# Nanobody substitutions against a tail assembly chaperone

The target is a tail assembly chaperone, or possibly one domain of it: MHEVEKPGHRVKVSIGYTRNMGDFESLRMDIGLELDGSGNPNPTFDKAYNWAEGKLLEKIAEVEEEIRSTKKSGRK

The starting binder is a 126-residue nanobody: QVQLVESGGGLVQAGGSLRLSCAASGNISGPNVMGWYRQTPGSQRELVATITRLPRSPAGNTNYVDSVKGRFTISGDNAKNTVYLQMSSLKPEDTAVYYCNLLLIDLGGNSLHSYWGQGTQVTVSS

This is the structural model for those sequences.
Amino acid sequence: MHEVEKPGHRVKVSIGYTRNMGDFESLRMDIGLELDGSGNPNPTFDKAYNWAEGKLLEKIAEVEEEIRSTKKSGRK
Amino acid sequence: QVQLVESGGGLVQAGGSLRLSCAASGNISGPNVMGWYRQTPGSQRELVATITRLPRSPAGNTNYVDSVKGRFTISGDNAKNTVYLQMSSLKPEDTAVYYCNLLLIDLGGNSLHSYWGQGTQVTVSS
């Protein structure tokens, strides 16, 4: 079967956030995604970026909650 | 500065439902995470649910603590800067003060600010 194929592409997104943990330590969080598409790569990039940004926010919130729950009054 | 105003708490029979609201005032147009926490006397404030909020995304990612999955739903209304917690099939164990939290995140600056509401009491009678 012969089909007309659009040009393929792969978009690679990586974004991150660095949280200062004090005492000369930091935590680096990176979220990456590779996403295949065809035709115009801009919609593929937008989808990948939006997904990665959302996941990074989730992770940041998760880390902040972990820190909060271990820093309950009386420990600092 | 940002202020959070919670509402919707009260007394409800086991098996009943309540909807909590948290309205944020101030500038929160950037990436953020809003969530609900709850606390009983003598215990740590515990996470209940979160929703990510992005200016360009139509819907946020939601997460729940296992004990409320299938019973509670967090949702947002970006136009009103408000998030909701729909609580169903309530149990006496859900009795707590519920707090709204806003985490404003500056990804480019590697910084964040956290804001808390005053809390709203939810009491579930058996």

The site is a helical face of the target, running through E53, L57, A61, E65 and R68, together with a strand carrying Y17 and T18. The nanobody meets it with all three CDR loops and several framework residues. Numbering is sequential along each chain, with no antibody scheme applied, and substitutions are always in the binder. All structures and effects here are computed, with the predicted interface being scored and nothing measured. Each trial is compared with the current lead, initially the starting design.

Trial 1. L107→F, in CDR3, is predicted to impair binding severely. The leucine lies against the target's Y17, E53 and L56. Phenylalanine keeps these and reaches L57 and I60 too, while binder R56 gains a salt bridge to target E53. The added contacts don't explain the result, though a rigid ring may fit poorly between strand and helix.

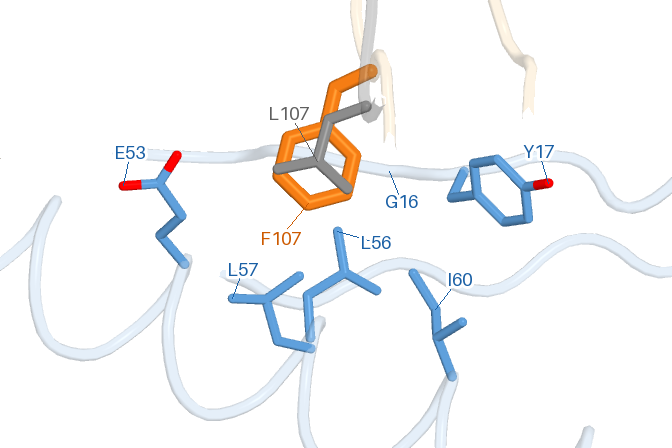
L107→F near target Y17, E53, L56, L57 and I60, with the old side chain gray, the new one orange and target residues blue. The close-ups each come from a single predicted structure, whose polar contacts are dashed; the text follows the consensus of the predictions, so the two can differ.

Trial 2. T52→N, L103→M and L107→S together give a far poorer predicted binder, which cannot be placed reliably on the target. In the lead, CDR2's T52 rests on target L57 and E58, and CDR3's L103 on target A61 and E64. Serine also removes a hydrophobic side chain at 107, but no single substitution can be blamed.

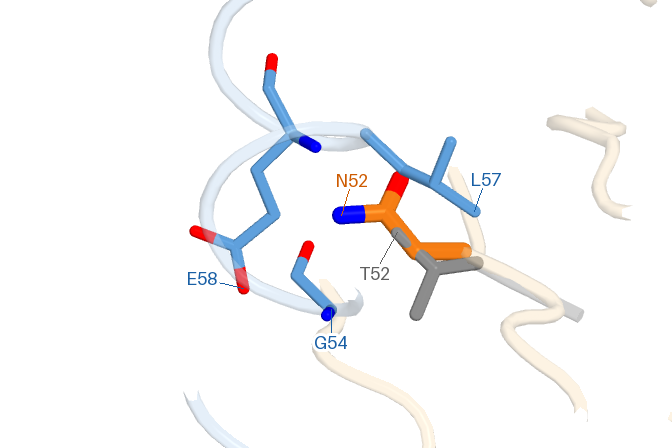
T52→N, laid onto the lead's pose, with target G54, L57 and E58.

Trial 3. For L103→G, I105→V and N110→W, all in CDR3, the predicted effect is strongly negative, and the binding mode becomes uncertain. The lead's I105 spans target Y17, L57 and I60, while its N110 hydrogen-bonds to the backbone of target T18. Shrinking two hydrophobic side chains and replacing that amide with a bulky ring could each contribute.

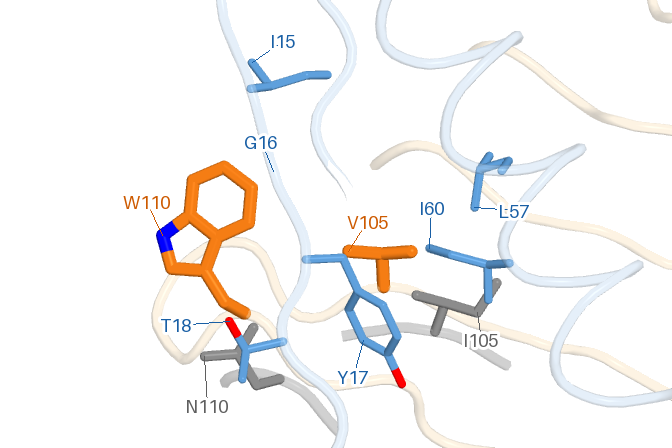
N110→W and I105→V with target Y17, T18, L57 and I60.

Trial 4. D106→V is far inferior by the score, and yields no dependable pose. This CDR3 aspartate only grazes target Y17, so direct contacts offer little explanation. It sits between binder I105 and L107, where a β-branched valine might distort the loop that presents them.

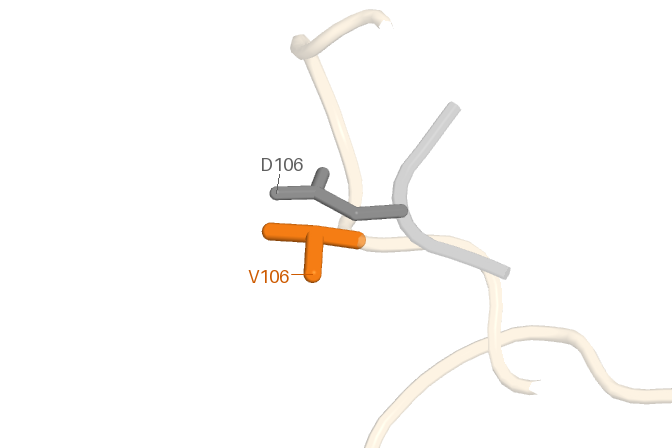
D106→V, with no target residue near enough to draw.

Trial 5. T52→A is predicted to weaken binding greatly. Alanine still touches target L57 but no longer reaches E58. Binder L54 picks up target N50, yet framework Y37 loses its hydrogen bond to target E65 and its contact with R68, and binder Q44 leaves target K72. Such distant losses suggest that threonine helps seat the whole nanobody along the helix.

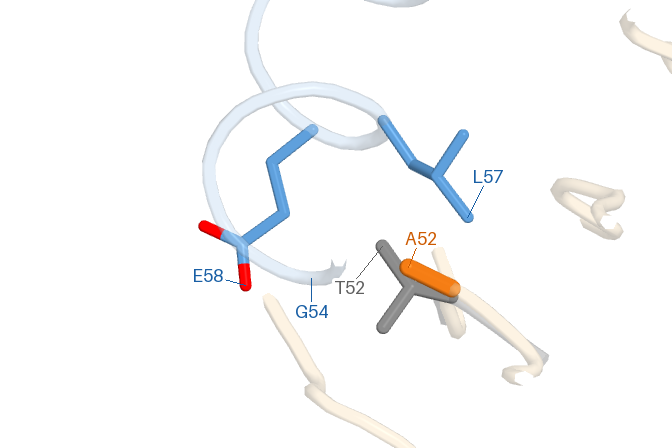
T52→A with target G54, L57 and E58.

Trial 6. Combining T52→R, I105→Y and N110→Q makes a much poorer predicted binder with no trustworthy placement. All three lengthen side chains that already meet the target, at L57 and E58, at Y17 and I60, and at T18. Crowding is plausible, although its source is unresolved.

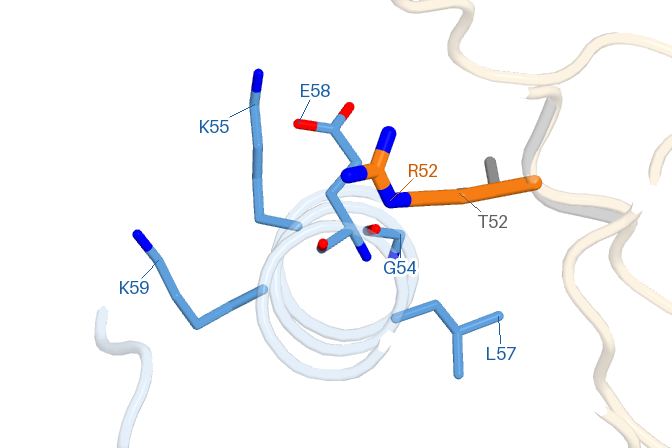
T52→R, superimposed on the lead's pose, with target G54, L57 and E58.

Trial 7. R53→A, in CDR2, is predicted to impair binding. Both side chains merely brush target L57, but binder T52 loses target E58 and framework L47 loses target E65. The effect looks indirect, perhaps because a larger side chain supports the shape of CDR2.

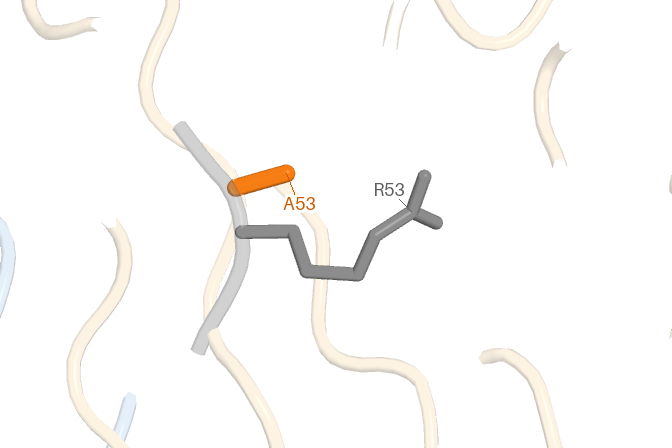
R53→A, with no target residue within drawing range.

Trial 8. With L54→Y, I105→V and N110→H, the predicted effect is large and negative, and the pose is unreliable. CDR2's L54 ordinarily lies over target E53 and L57. A tyrosine may be awkward there, but the shorter 105 and the altered partner for target T18 are equally open to suspicion.

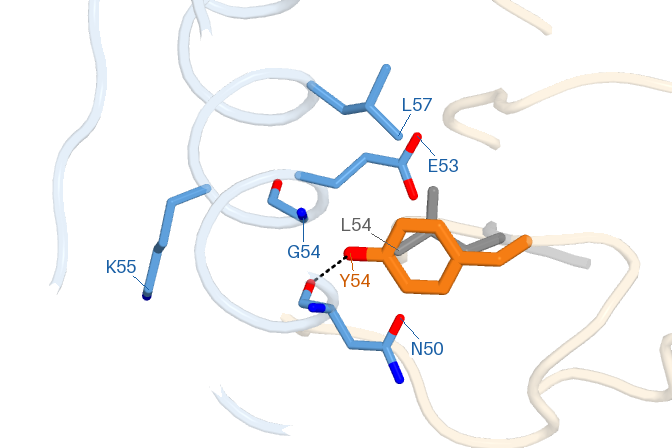
L54→Y with target N50, E53, G54 and L57.

Trial 9. L107→G is much inferior by the score, leaving no convincing complex. Glycine removes the side chain that covers target Y17 and L56, and may loosen CDR3 as well. Taken with the phenylalanine result, this suggests a requirement for leucine's size and shape.

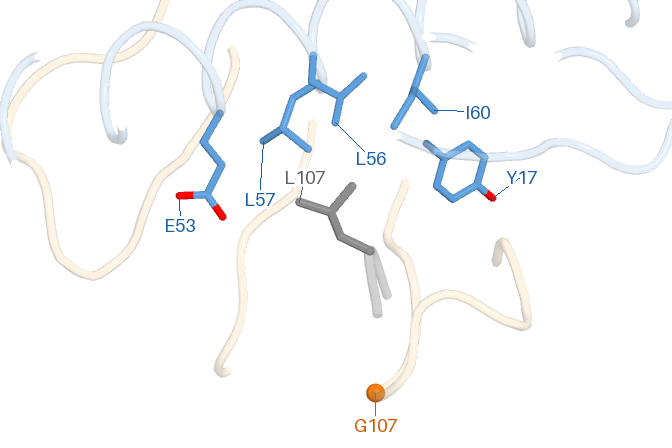
L107→G, laid onto the lead's pose, with target Y17, E53 and L56.

Trial 10. M34→V, R53→I and N110→D together are predicted to improve binding, and this variant becomes the current lead. Position 34 in CDR1 has no consistent target contact either way, and isoleucine at 53 brushes target L57 as arginine did. Aspartate retains the hydrogen bond to the target's T18 backbone. With contacts so similar, the gain is unexplained and belongs to the trio. Better loop support or a favorable charge near target R28 are possibilities.

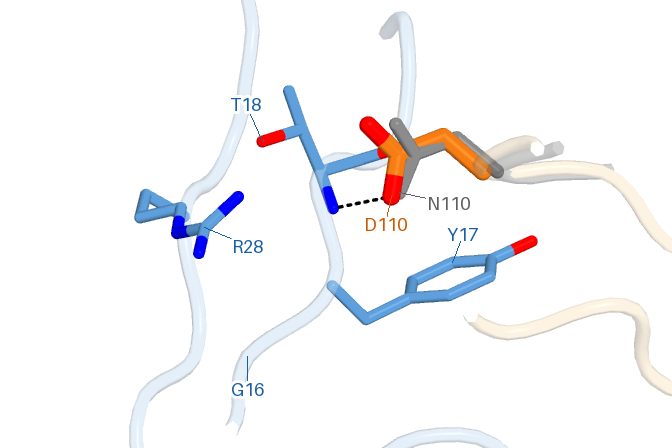
N110→D with target G16, Y17, T18 and R28.

Trial 11. L107→A produces a far poorer predicted binder, whose position on the target is unresolved. A methyl group presumably cannot fill the space leucine occupies between target Y17 and L56, in keeping with the glycine result.

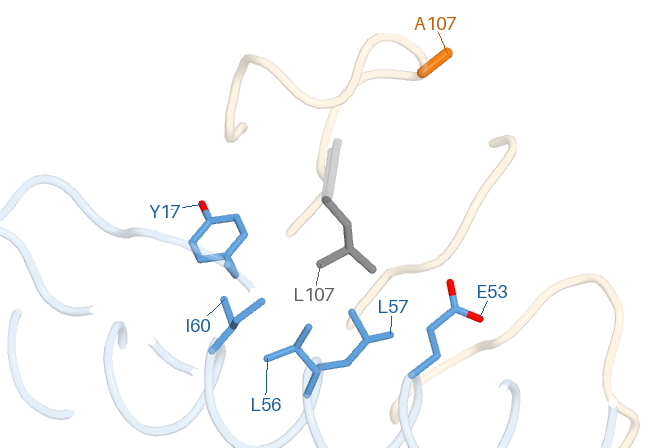
L107→A, superimposed on the lead's pose, with target Y17, E53 and L56.

Trial 12. L107→F, now on the new lead, is predicted to impair binding heavily. The ring again adds target L57 and I60 to leucine's contacts. The same result in two backgrounds argues that touching more residues does not amount to fitting better.

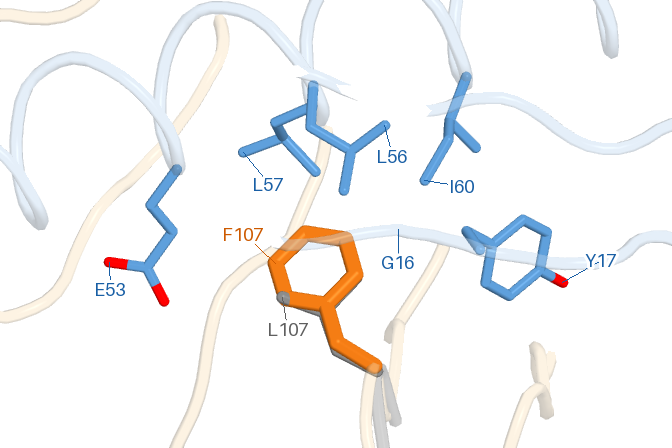
L107→F with target Y17, E53, L56, L57 and I60.

Trial 13. The predicted effect of V33→L, T52→E and I53→V is sharply negative, with no reliable pose. CDR1's V33 sits against target L57 and A61, where leucine may be too long. Glutamate at 52 would bring a negative charge beside target E58. Neither idea is tested separately here.

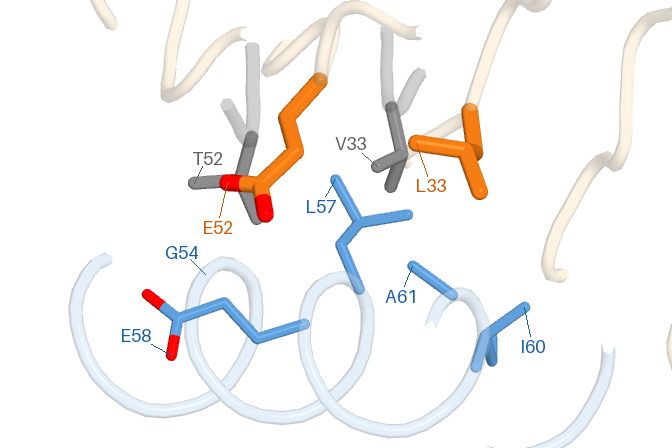
T52→E and V33→L with target L57, E58 and A61.

Trial 14. V33→W, L54→Y and S111→V are together far inferior by the score, and the docking is uncertain. Two large rings replace aliphatic side chains lying against the target helix, the lead's L54 now touching target G54 as well as E53 and L57. A clash seems plausible, though the change at CDR3's S111, which only skims target Y17, may also matter.

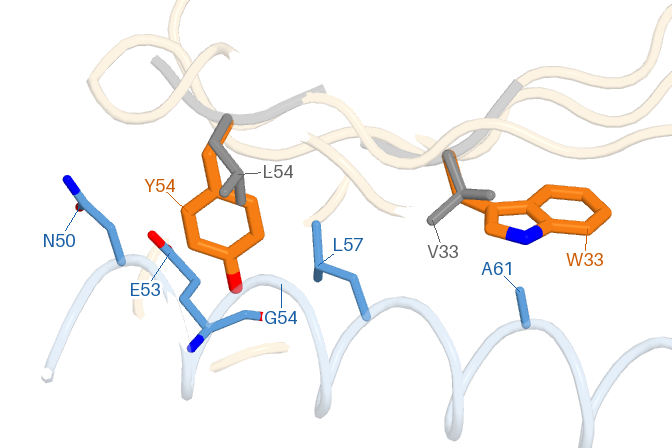
L54→Y and V33→W, laid onto the lead's pose, with target E53, G54, L57 and A61.

Trial 15. L103→I gives a much poorer predicted binder. Isoleucine keeps the contacts with target A61 and E64, but framework L47 loses target E65. That is little to account for so large an effect. Moving the branch closer to the backbone may alter how the nanobody settles on the helix.

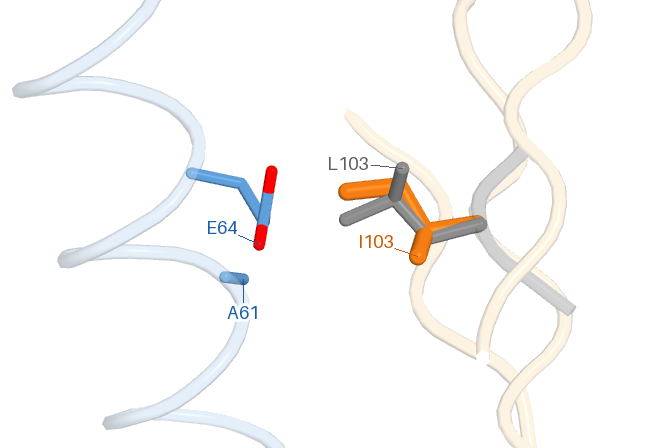
L103→I with target A61 and E64.

Trial 16. N32→V, I105→F and L112→V are predicted to impair binding greatly. Position 32 gives up its marginal contact with target L57, and V112 still meets target E64. Phenylalanine at 105 keeps target L57 and I60 but loses Y17. Binder L54 and L107 gain target N50 and L57 respectively, while binder Y37, L47 and T52 lose target R68, E65 and E58, suggesting a shifted pose.

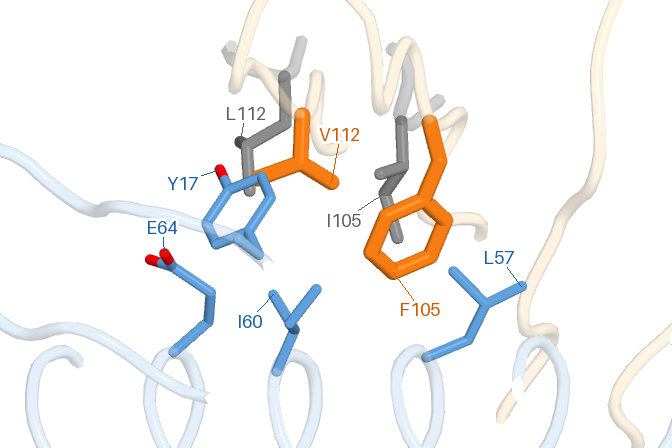
I105→F and L112→V with target Y17, L57, I60 and E64.

Trial 17. For P31→A, N32→Y and D110→N, the predicted effect is strongly negative. The two CDR1 positions keep their contacts with target L57, and the restored asparagine bonds to the target's T18 backbone while also touching Y17. However, binder T52, I105 and L107 lose target E58, Y17 and E53 respectively. Because CDR1 changes too, this does not isolate the value of aspartate.

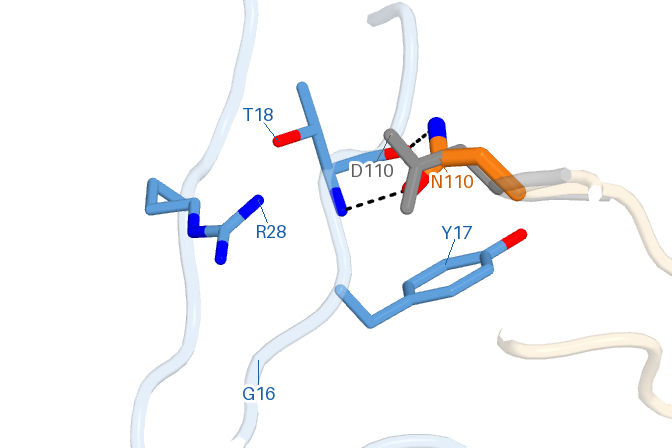
D110→N with target G16, Y17, T18 and R28.

Trial 18. P55→S, in CDR2, is superior by the score and is carried forward as the current lead. Proline makes no lasting target contact, whereas serine hydrogen-bonds to target E53 through both backbone and side chain. Proline lacks the amide hydrogen and hydroxyl that suit a carboxylate, which probably explains the gain. Binder L54 trades target L57 for N50 and binder L107 leaves E53, while framework N63 gains a hydrogen bond to target E58.

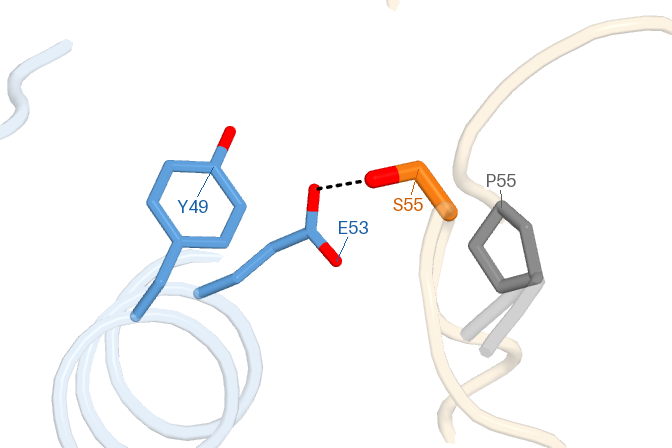
P55→S with target Y49 and E53.

Trial 19. I105→M is predicted to impair binding substantially. Methionine retains target Y17 but loses L57 and I60. Binder L112 picks up target Y17 and I60, yet binder Y37 and L47 lose their packing against target E65, and binder T52 loses E58. Isoleucine's compact, branched shape appears better suited to bridging strand and helix.

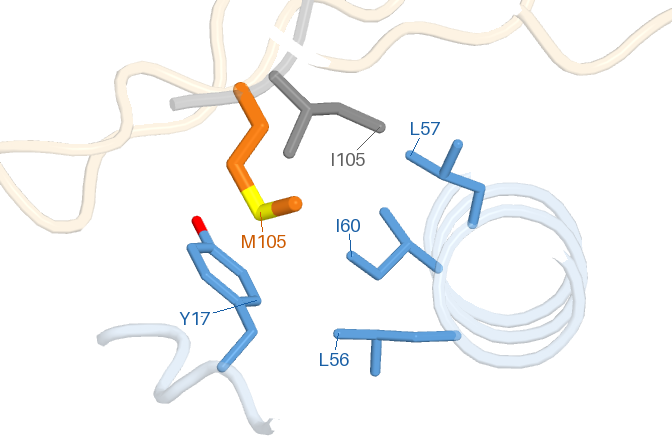
I105→M with target Y17, L56, L57 and I60.

The best design overall comes from trial 18 and carries M34→V, R53→I, P55→S and N110→D. It is a far better predicted binder than the start, with a confidently modelled interface.

Its sequence is: QVQLVESGGGLVQAGGSLRLSCAASGNISGPNVVGWYRQTPGSQRELVATITILSRSPAGNTNYVDSVKGRFTISGDNAKNTVYLQMSSLKPEDTAVYYCNLLLIDLGGDSLHSYWGQGTQVTVSS

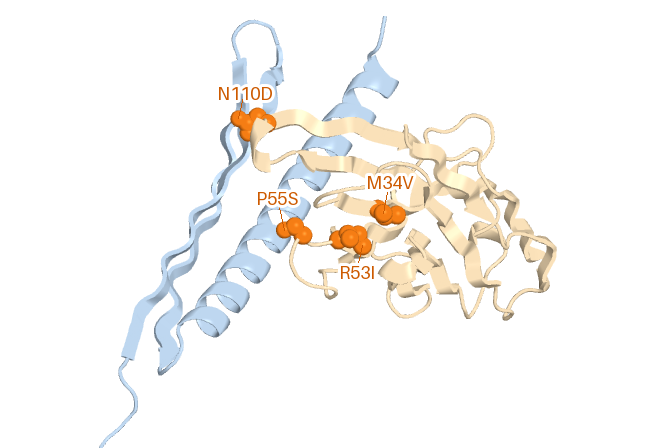
The final complex, with the target pale blue, the binder pale orange and side chains that differ from the start as orange spheres.

Against this target, the predictions favor closely fitted aliphatic side chains at the center. Binder I105 bridges target Y17, L57 and I60, L107 covers Y17 and L56, and L103 lies over A61 and E64. Compact V33 and T52 sit beside target L57. Around this core, the models favor polar partners: binder S55 for target E53, N61 and N63 for E58, Y37 for E65, and R56 for a salt bridge to D46. Aspartate at 110 bonds to the target's T18 backbone, though its benefit is seen only alongside V34 and I53.

The predictions argue against shrinking T52 or L107, putting phenylalanine at 107, or making even conservative swaps at 103 and 105. Aromatics at 33, 54 and 110 also fare poorly, but only appear in combinations. Binder positions 53 and 106 make almost no contact, yet alanine and valine there, respectively, are disfavored. The clearest computed gain comes from leaving the core intact and offering hydrogen-bond donors to an acidic target residue at its edge.